Designing a minibinder against an Azorhizobium cyclic nucleotide-binding protein

The target is a cyclic nucleotide-binding protein from Azorhizobium, or possibly one domain of it. The site is mostly helical, with exposed hydrophobic side chains running between charged ones.

Target sequence: MSLDQDVVLLQSVPTFRALSAEALRALAISVEERRLSPGEVLFRAGEPADCGYVVRTGRIEVFTAKGDRRAQRLEVTPGGLVGEMALILERPRPADAVAIDAATVLRIPRTTFLRVLESFPEAAVELRKLIAQRVETVLRSLDGLRDKLETPVRPPARKG

Starting binder, 90 residues: MSKEEKKLAALAEYLEEKKLEIKNALDNGDKEKAIEILKEIAKGLLAFLAASNKEAKEKFEKLVEKHPENDPDKILEVIKFFAKELKKER

Co-folded model of the target and the binder:
Amino acid sequence: MSLDQDVVLLQSVPTFRALSAEALRALAISVEERRLSPGEVLFRAGEPADCGYVVRTGRIEVFTAKGDRRAQRLEVTPGGLVGEMALILERPRPADAVAIDAATVLRIPRTTFLRVLESFPEAAVELRKLIAQRVETVLRSLDGLRDKLETPVRPPARKG
Amino acid sequence: MSKEEKKLAALAEYLEEKKLEIKNALDNGDKEKAIEILKEIAKGLLAFLAASNKEAKEKFEKLVEKHPENDPDKILEVIKFFAKELKKER
Repeated sequence: MSLDQDVVLLQSVPTFRALSAEALRALAISVEERRLSPGEVLFRAGEPADCGYVVRTGRIEVFTAKGDRRAQRLEVTPGGLVGEMALILERPRPADAVAIDAATVLRIPRTTFLRVLESFPEAAVELRKLIAQRVETVLRSLDGLRDKLETPVRPPARKG
Repeated sequence: MSKEEKKLAALAEYLEEKKLEIKNALDNGDKEKAIEILKEIAKGLLAFLAASNKEAKEKFEKLVEKHPENDPDKILEVIKFFAKELKKER
């Protein structure tokens, strides 16, 4: 709606929190609002990706489909970013994203995001730090699988 | 956006995909496949280190050579060493 309201929402996003006010305004100028009904698909795994989305209202479930099952389910709530890697990489969506309830999201095109980074070098430095933190988090979760790799062969326990 | 930043984003996406493959292998009781994927991750990190930091690459290669077995603890320690070196990057 208003530019100021969009800037406040974008500022609340953890990924964008370190960006300057000028960088956030530049980003906010190009966002597009999209409304979703409950159960509506935002995107599916394998689709071309050219944007990310910030949740304004409602909740989006991100998951990978394995046959008839949903794996790696994550609920994204207001202020959260869906499709973060699509802002940087030209790769197919790695997961499905579906509205849990009625939702409103802001669409951020990759071309706009990259242009903001080119125009605001401090933003690019902060983004580098955030990407490195994400890599570290994934590496740490791989270490958390150690017990399953060392345990004598047994049927995996059900997650509860 | 710099080439380094694009490489970090690509690495993050690669690691997420491999984490899922390991989880799926473990859920199917295929421990040998999970270890094989971990070894592939270690090789991918070695290639990434070679592109980014030659000193870290040398340390990484040394650790891999000292533990050439299918011991998941040793493989995970190499991966953990990489995570520590990533934090030291500017």

The binder meets the site mainly through its first and fourth helices. Every structure here comes from a model, and every effect on binding is predicted from those structures rather than measured. Each trial mutates the incumbent, the best design so far.

1. Suppose Glu5 to Gln and Leu76 to Val were present. Would this become a poorer binder? Yes, a far poorer one, by prediction. Originally Glu5, in the first helix, lies against target Arg128, and Leu76, in the fourth, against target Arg146. The variant cannot be placed reliably on the target. Losing a charge or shortening a hydrophobic side chain could be responsible, but the pair cannot be separated.

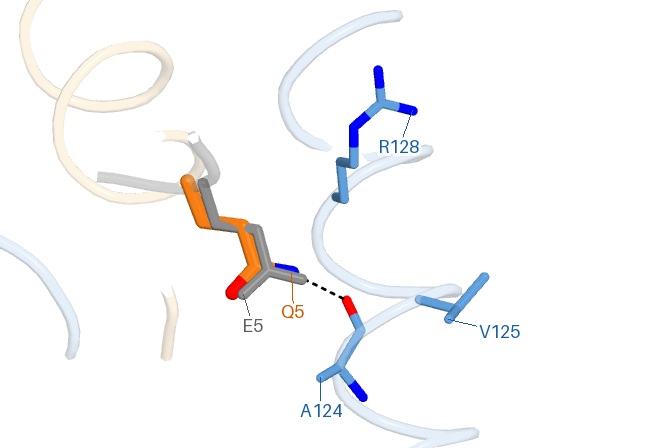
Glu5 to Gln near target Ala124, Val125 and Arg128, with the old side chain gray, the new one orange and target residues blue. The close-ups each come from a single predicted structure, whose polar contacts are dashed; the text follows the consensus of the predictions, so the two can differ.

2. How does Glu17 to Gly alter recognition of the target? Predicted recognition is essentially unchanged. Glu17, in the first helix, forms a salt bridge with target Arg91, while glycine makes no lasting contact. The bridge seems dispensable, perhaps because binder Glu13 also pairs with that arginine. Glu17 stays.

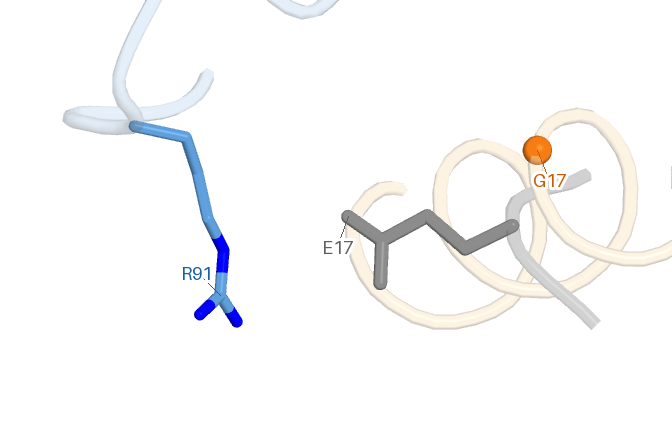
Glu17 to Gly beside target Arg91.

3. Does Lys19 to Arg with Lys80 to Gly improve binding, or is it a liability? Neither; it is predicted to be about neutral. In the first helix, arginine keeps lysine's contact with target Leu142 and trades a hydrogen bond to Ser141 for packing on Val138. In the fourth, glycine removes a positive charge near target Arg146. The effects may be small or may cancel, and neither mutation is kept.

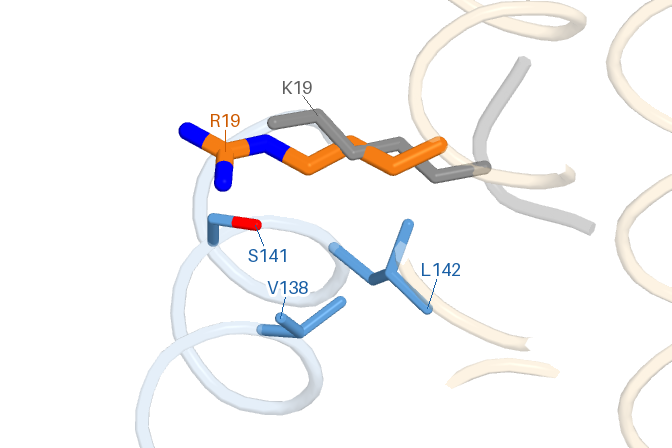
Lys19 to Arg near target Val138, Ser141 and Leu142.

4. How does the variant with Asn24 to Asp and Leu26 to Val stack up against the incumbent? Ahead of it in predicted binding, so both first-helix mutations are carried forward. Asn24 rests on target Lys66, whereas aspartate only grazes Gln72; valine keeps leucine's contact with target Lys148. Elsewhere, binder Leu45 gains packing on target Leu139, while several first-helix contacts disappear, including Lys19's hydrogen bond. A small resettling may explain the gain, but neither mutation can claim it alone.

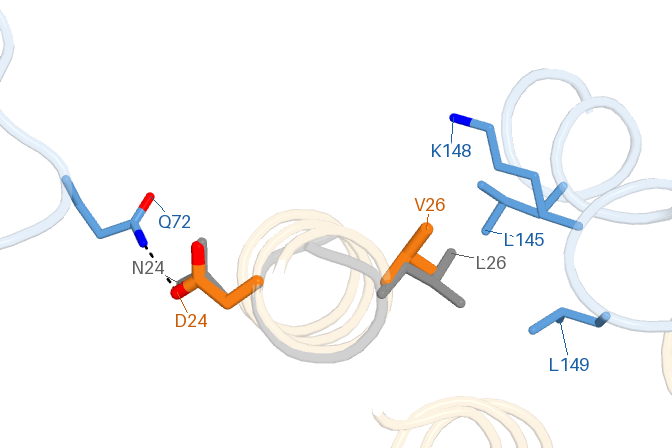
Asn24 to Asp and Leu26 to Val near target Gln72, Leu145, Lys148 and Leu149, with the old binder laid onto the new pose.

5. True or false: Leu38 to Ile would favor binding. False; it is predicted to disfavor binding strongly. Leu38, in the second helix, brushes target Leu142 and Leu149, and isoleucine brushes only Leu149. So small a contact change does not explain so large a loss. Branching nearer the backbone may disturb the binder's own packing.

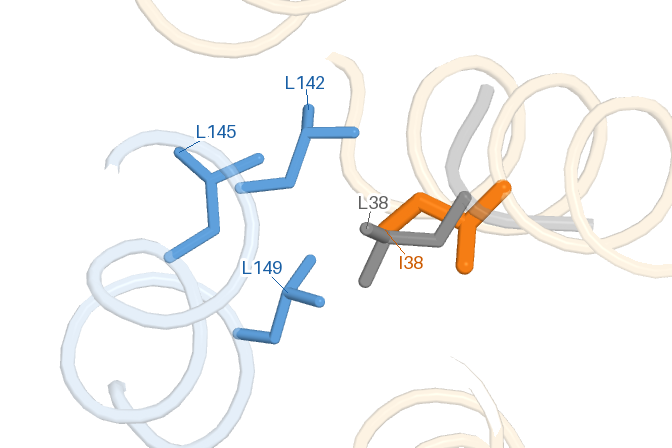
Leu38 to Ile near target Leu142, Leu145 and Leu149.

6. Suppose Lys6 to Arg and Lys31 to Met were present. Would this become a poorer binder? Yes, in the model. Either side chain at position 6, in the first helix, only skims target Ile88 and Leu89. In the second helix, Lys31 lightly touches target Lys148, Leu149 and Thr151, while methionine settles onto Leu149. That looks like a useful hydrophobic contact, so the interface leaves the loss unexplained.

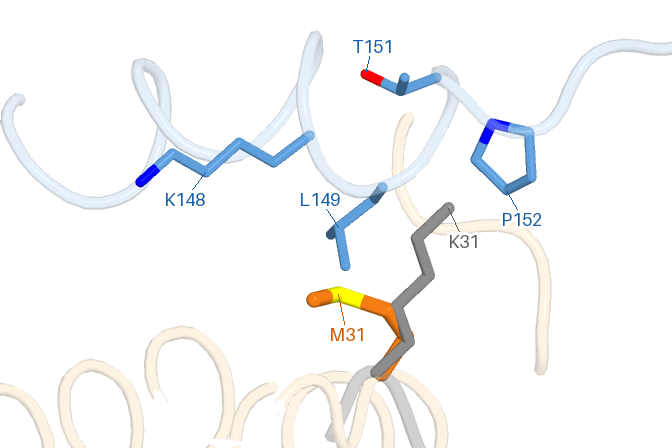
Lys31 to Met near target Lys148, Leu149, Thr151 and Pro152.

7. How does Asp24 to Met alter recognition? Predicted recognition hardly changes, and Asp24 stays. Aspartate grazes target Gln72, and methionine grazes target Lys66. Since such different side chains serve equally, this position appears peripheral, and aspartate's charge is unlikely to explain the gain in trial 4.

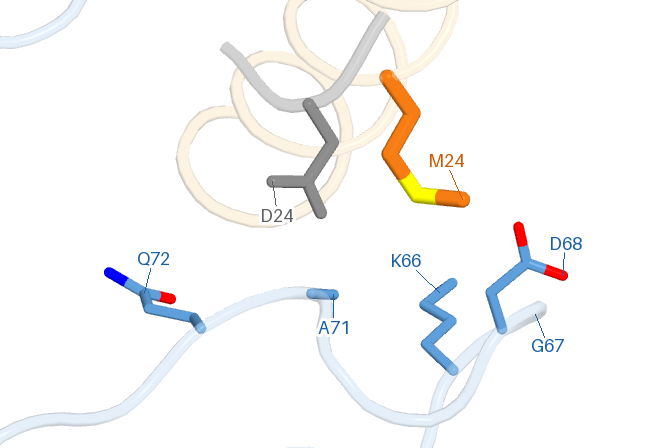
Asp24 to Met near target Lys66, Asp68 and Gln72.

8. Does Leu76 to Gln with Lys87 to Gln improve binding, or is it a liability? It is a predicted liability. Both sit in the fourth helix. Leu76 packs against target Leu142 and Arg146, but glutamine keeps only Arg146. Gln87 removes a like charge near target Arg140 while largely letting go of Glu136. Lost hydrophobic packing at 76 is a plausible cause, consistent with trial 1, though neither trial isolates it.

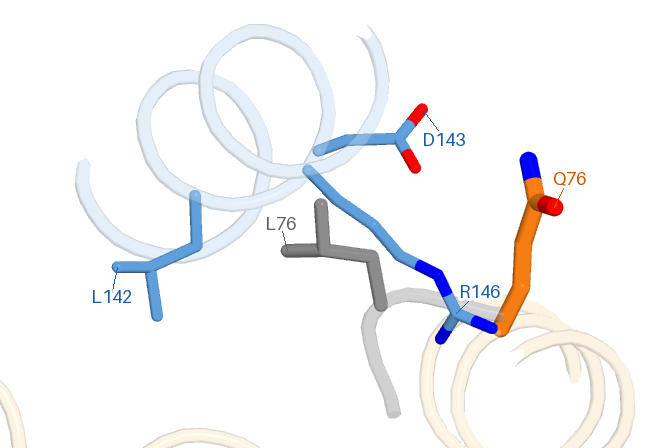
Leu76 to Gln near target Leu142, Asp143 and Arg146.

9. How does the Ala12 to Leu variant stack up against the incumbent? Ahead of it, by prediction, and it becomes the incumbent. From the first helix, alanine scarcely reaches target Ile131 and Val135. Leucine packs against both, and against Arg134. The larger side chain probably fills vacant space over a hydrophobic surface, outweighing binder Leu15's lost contact with target Val138.

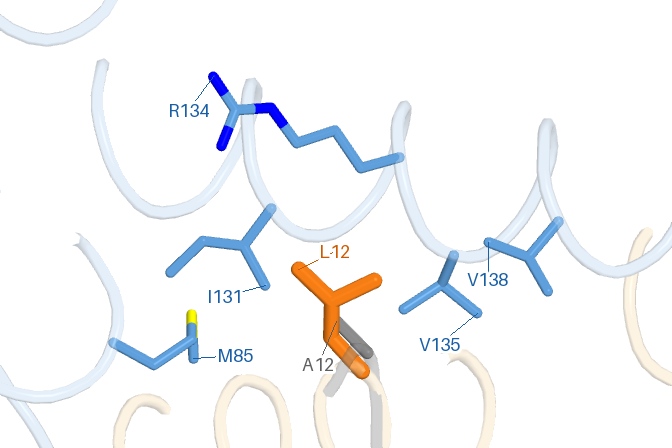
Ala12 to Leu near target Ile131, Arg134 and Val135.

10. True or false: Leu15 to Phe with Leu45 to Ile would favor binding. False; the pair is predicted to disfavor it. Phenylalanine, in the first helix, retains leucine's contacts with target Val135 and Leu139. In the second helix, isoleucine largely withdraws from Leu139, and nearby Ile41 loses target Leu142. Looser packing there or crowding by the ring could account for the loss.

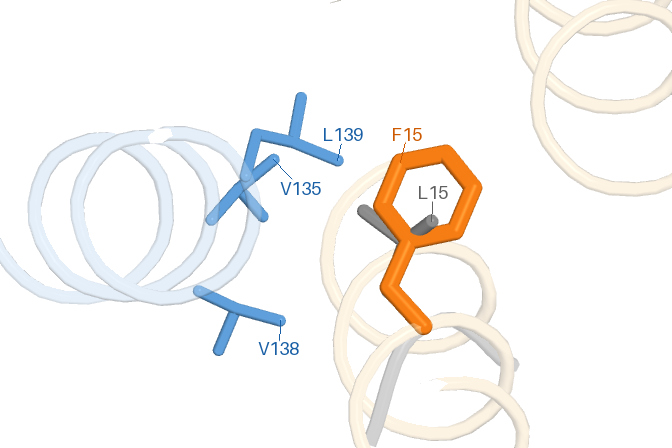
Leu15 to Phe near target Val135, Val138 and Leu139.

11. Suppose Leu15 to Ala were present. Would this become a poorer binder? Yes, the model makes it far poorer. Leucine covers target Val135 and Leu139, while alanine merely brushes Val138. The binder shifts, with Met1 losing target Ile88 and Leu117, and Leu8 losing target Ala132. Leu15 appears to be an anchor that holds distant contacts in place.

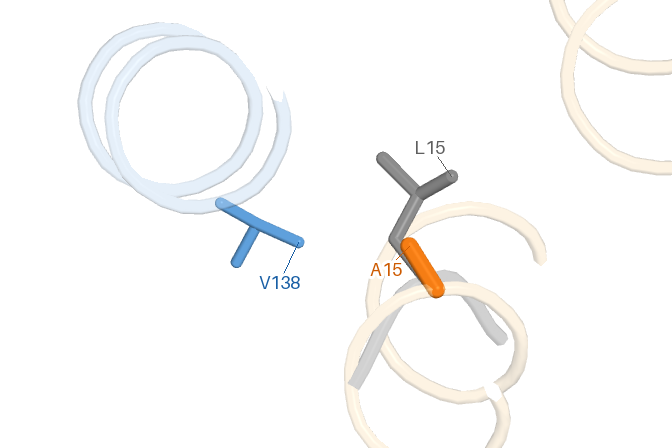
Leu15 to Ala near target Val138, with the old binder laid onto the new pose.

12. How does Met1 to Phe alter recognition? Predicted recognition improves, and the mutation is kept. At the binder's N-terminus, methionine lies among target Ile88, Leu114, Leu117 and Leu127. Phenylalanine gives up Leu114, keeps the others and adds Ala124 and Ile131. A broad, rigid ring probably fills this hydrophobic patch better than a thin, flexible chain.

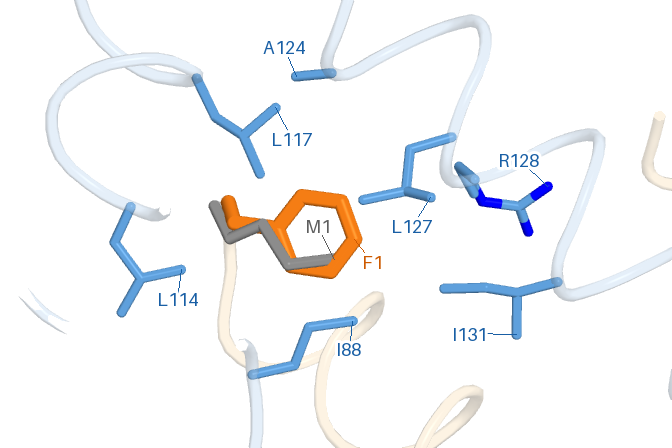
Met1 to Phe among target Ile88, Leu114, Leu117, Ala124, Leu127 and Ile131.

13. Does Leu15 to Gln with Leu38 to Met improve binding, or is it a liability? It is a severe liability in the prediction. In the incumbent, Leu15 covers target Val135 and Leu139, and Leu38 now rests on target Leu149. The variant finds no dependable binding position. A polar amide should suit the hydrophobic site at 15 poorly, but both positions have proved sensitive on their own.

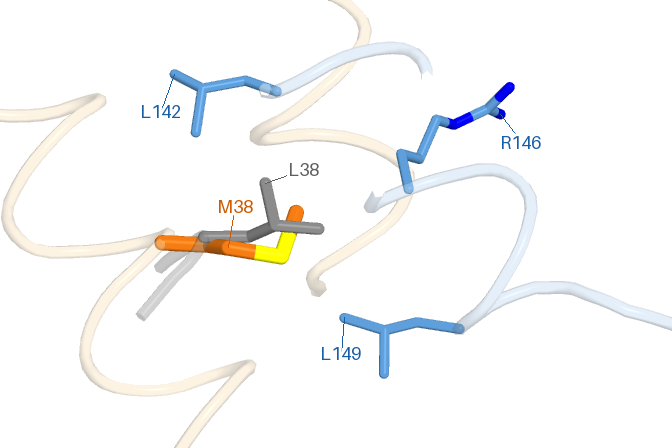
Leu38 to Met near target Leu142, Arg146 and Leu149.

14. How does the variant with Leu15 to Glu and Leu38 to Phe stack up against the incumbent? Far behind it in predicted binding. The same leucines are replaced, and again the model gives no trustworthy placement. Burying a charge against target Val135 and Leu139 would be costly, and a ring may be too bulky at 38; either could suffice.

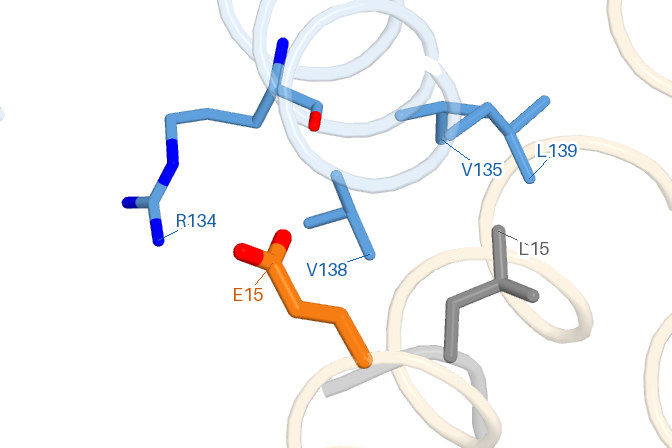
Leu15 to Glu near target Arg134, Val135, Val138 and Leu139, with the variant laid onto the earlier design's pose.

15. True or false: Leu8 to Tyr would favor binding. False; it is expected to disfavor binding. Leu8, in the first helix, nestles against target Arg128, Ile131 and Ala132, whereas tyrosine keeps only Ala132. Contacts gained elsewhere, including a hydrogen bond from binder Lys31 to the backbone of target Glu150, do not compensate. The ring presumably fits this space less well.

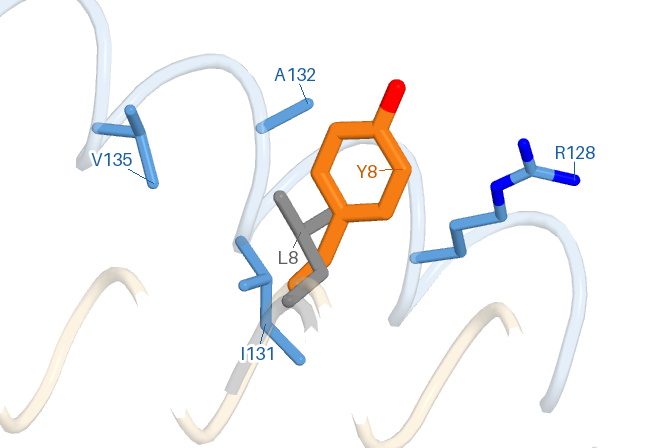
Leu8 to Tyr near target Arg128, Ile131, Ala132 and Val135.

16. Suppose Glu69 to Gly were present. Would this become a poorer binder? No, it is predicted to be about as good as before. Neither side chain makes lasting contact with the target from this loop, so little change is reasonable. Glu69 stays.

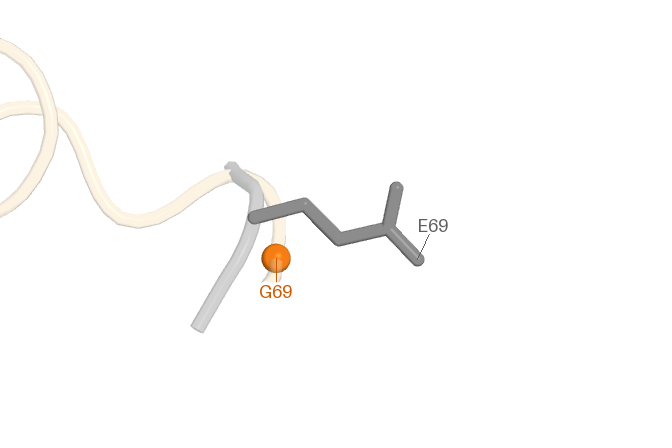
Glu69 to Gly, with no target residue close enough to draw.

17. How does Leu86 to Met alter recognition? Predicted recognition is much the same, so Leu86 stays. In the fourth helix, leucine leans on target Val135, while methionine reaches Ala132 instead. One hydrophobic contact apparently substitutes for another, with some reshuffling elsewhere.

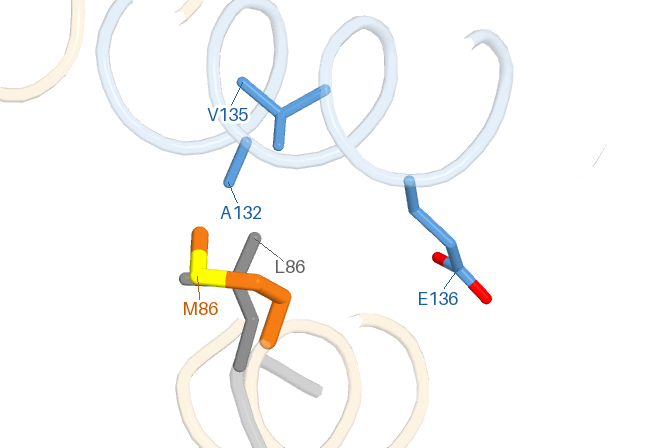
Leu86 to Met near target Ala132, Val135 and Glu136.

The best design comes from trial 12 and carries Met1 to Phe, Ala12 to Leu, Asn24 to Asp and Leu26 to Val. It is predicted to bind far better than the starting design, with a confidently modelled interface.

Final sequence: FSKEEKKLAALLEYLEEKKLEIKDAVDNGDKEKAIEILKEIAKGLLAFLAASNKEAKEKFEKLVEKHPENDPDKILEVIKFFAKELKKER

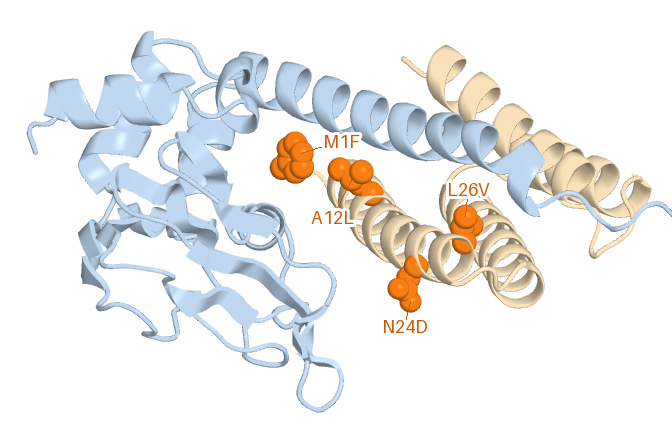
The whole final complex, target pale blue and binder pale orange, with side chains that differ from the start as orange spheres.

So what does this target want? The predictions favor well-fitted hydrophobic cover. On the binder, that means phenylalanine at 1 for the patch around target Ile88, Leu117 and Leu127, and leucines at 8, 12 and 15 along target Ile131, Val135 and Leu139. Leucine is also favored at 38, by target Leu149, and more tentatively at 45 and 76, by target Leu139 and Leu142.

The modelled salt bridges, from binder Glu13, Asp73 and Arg90 to target Arg91, Arg146 and Glu136, go untested by direct mutation, while binder positions 17, 24, 69 and 86 tolerate the changes tried. The predictions argue against shrinking Leu15, placing isoleucine at 38 or tyrosine at 8, and, less directly, putting polar side chains at 15 or 76.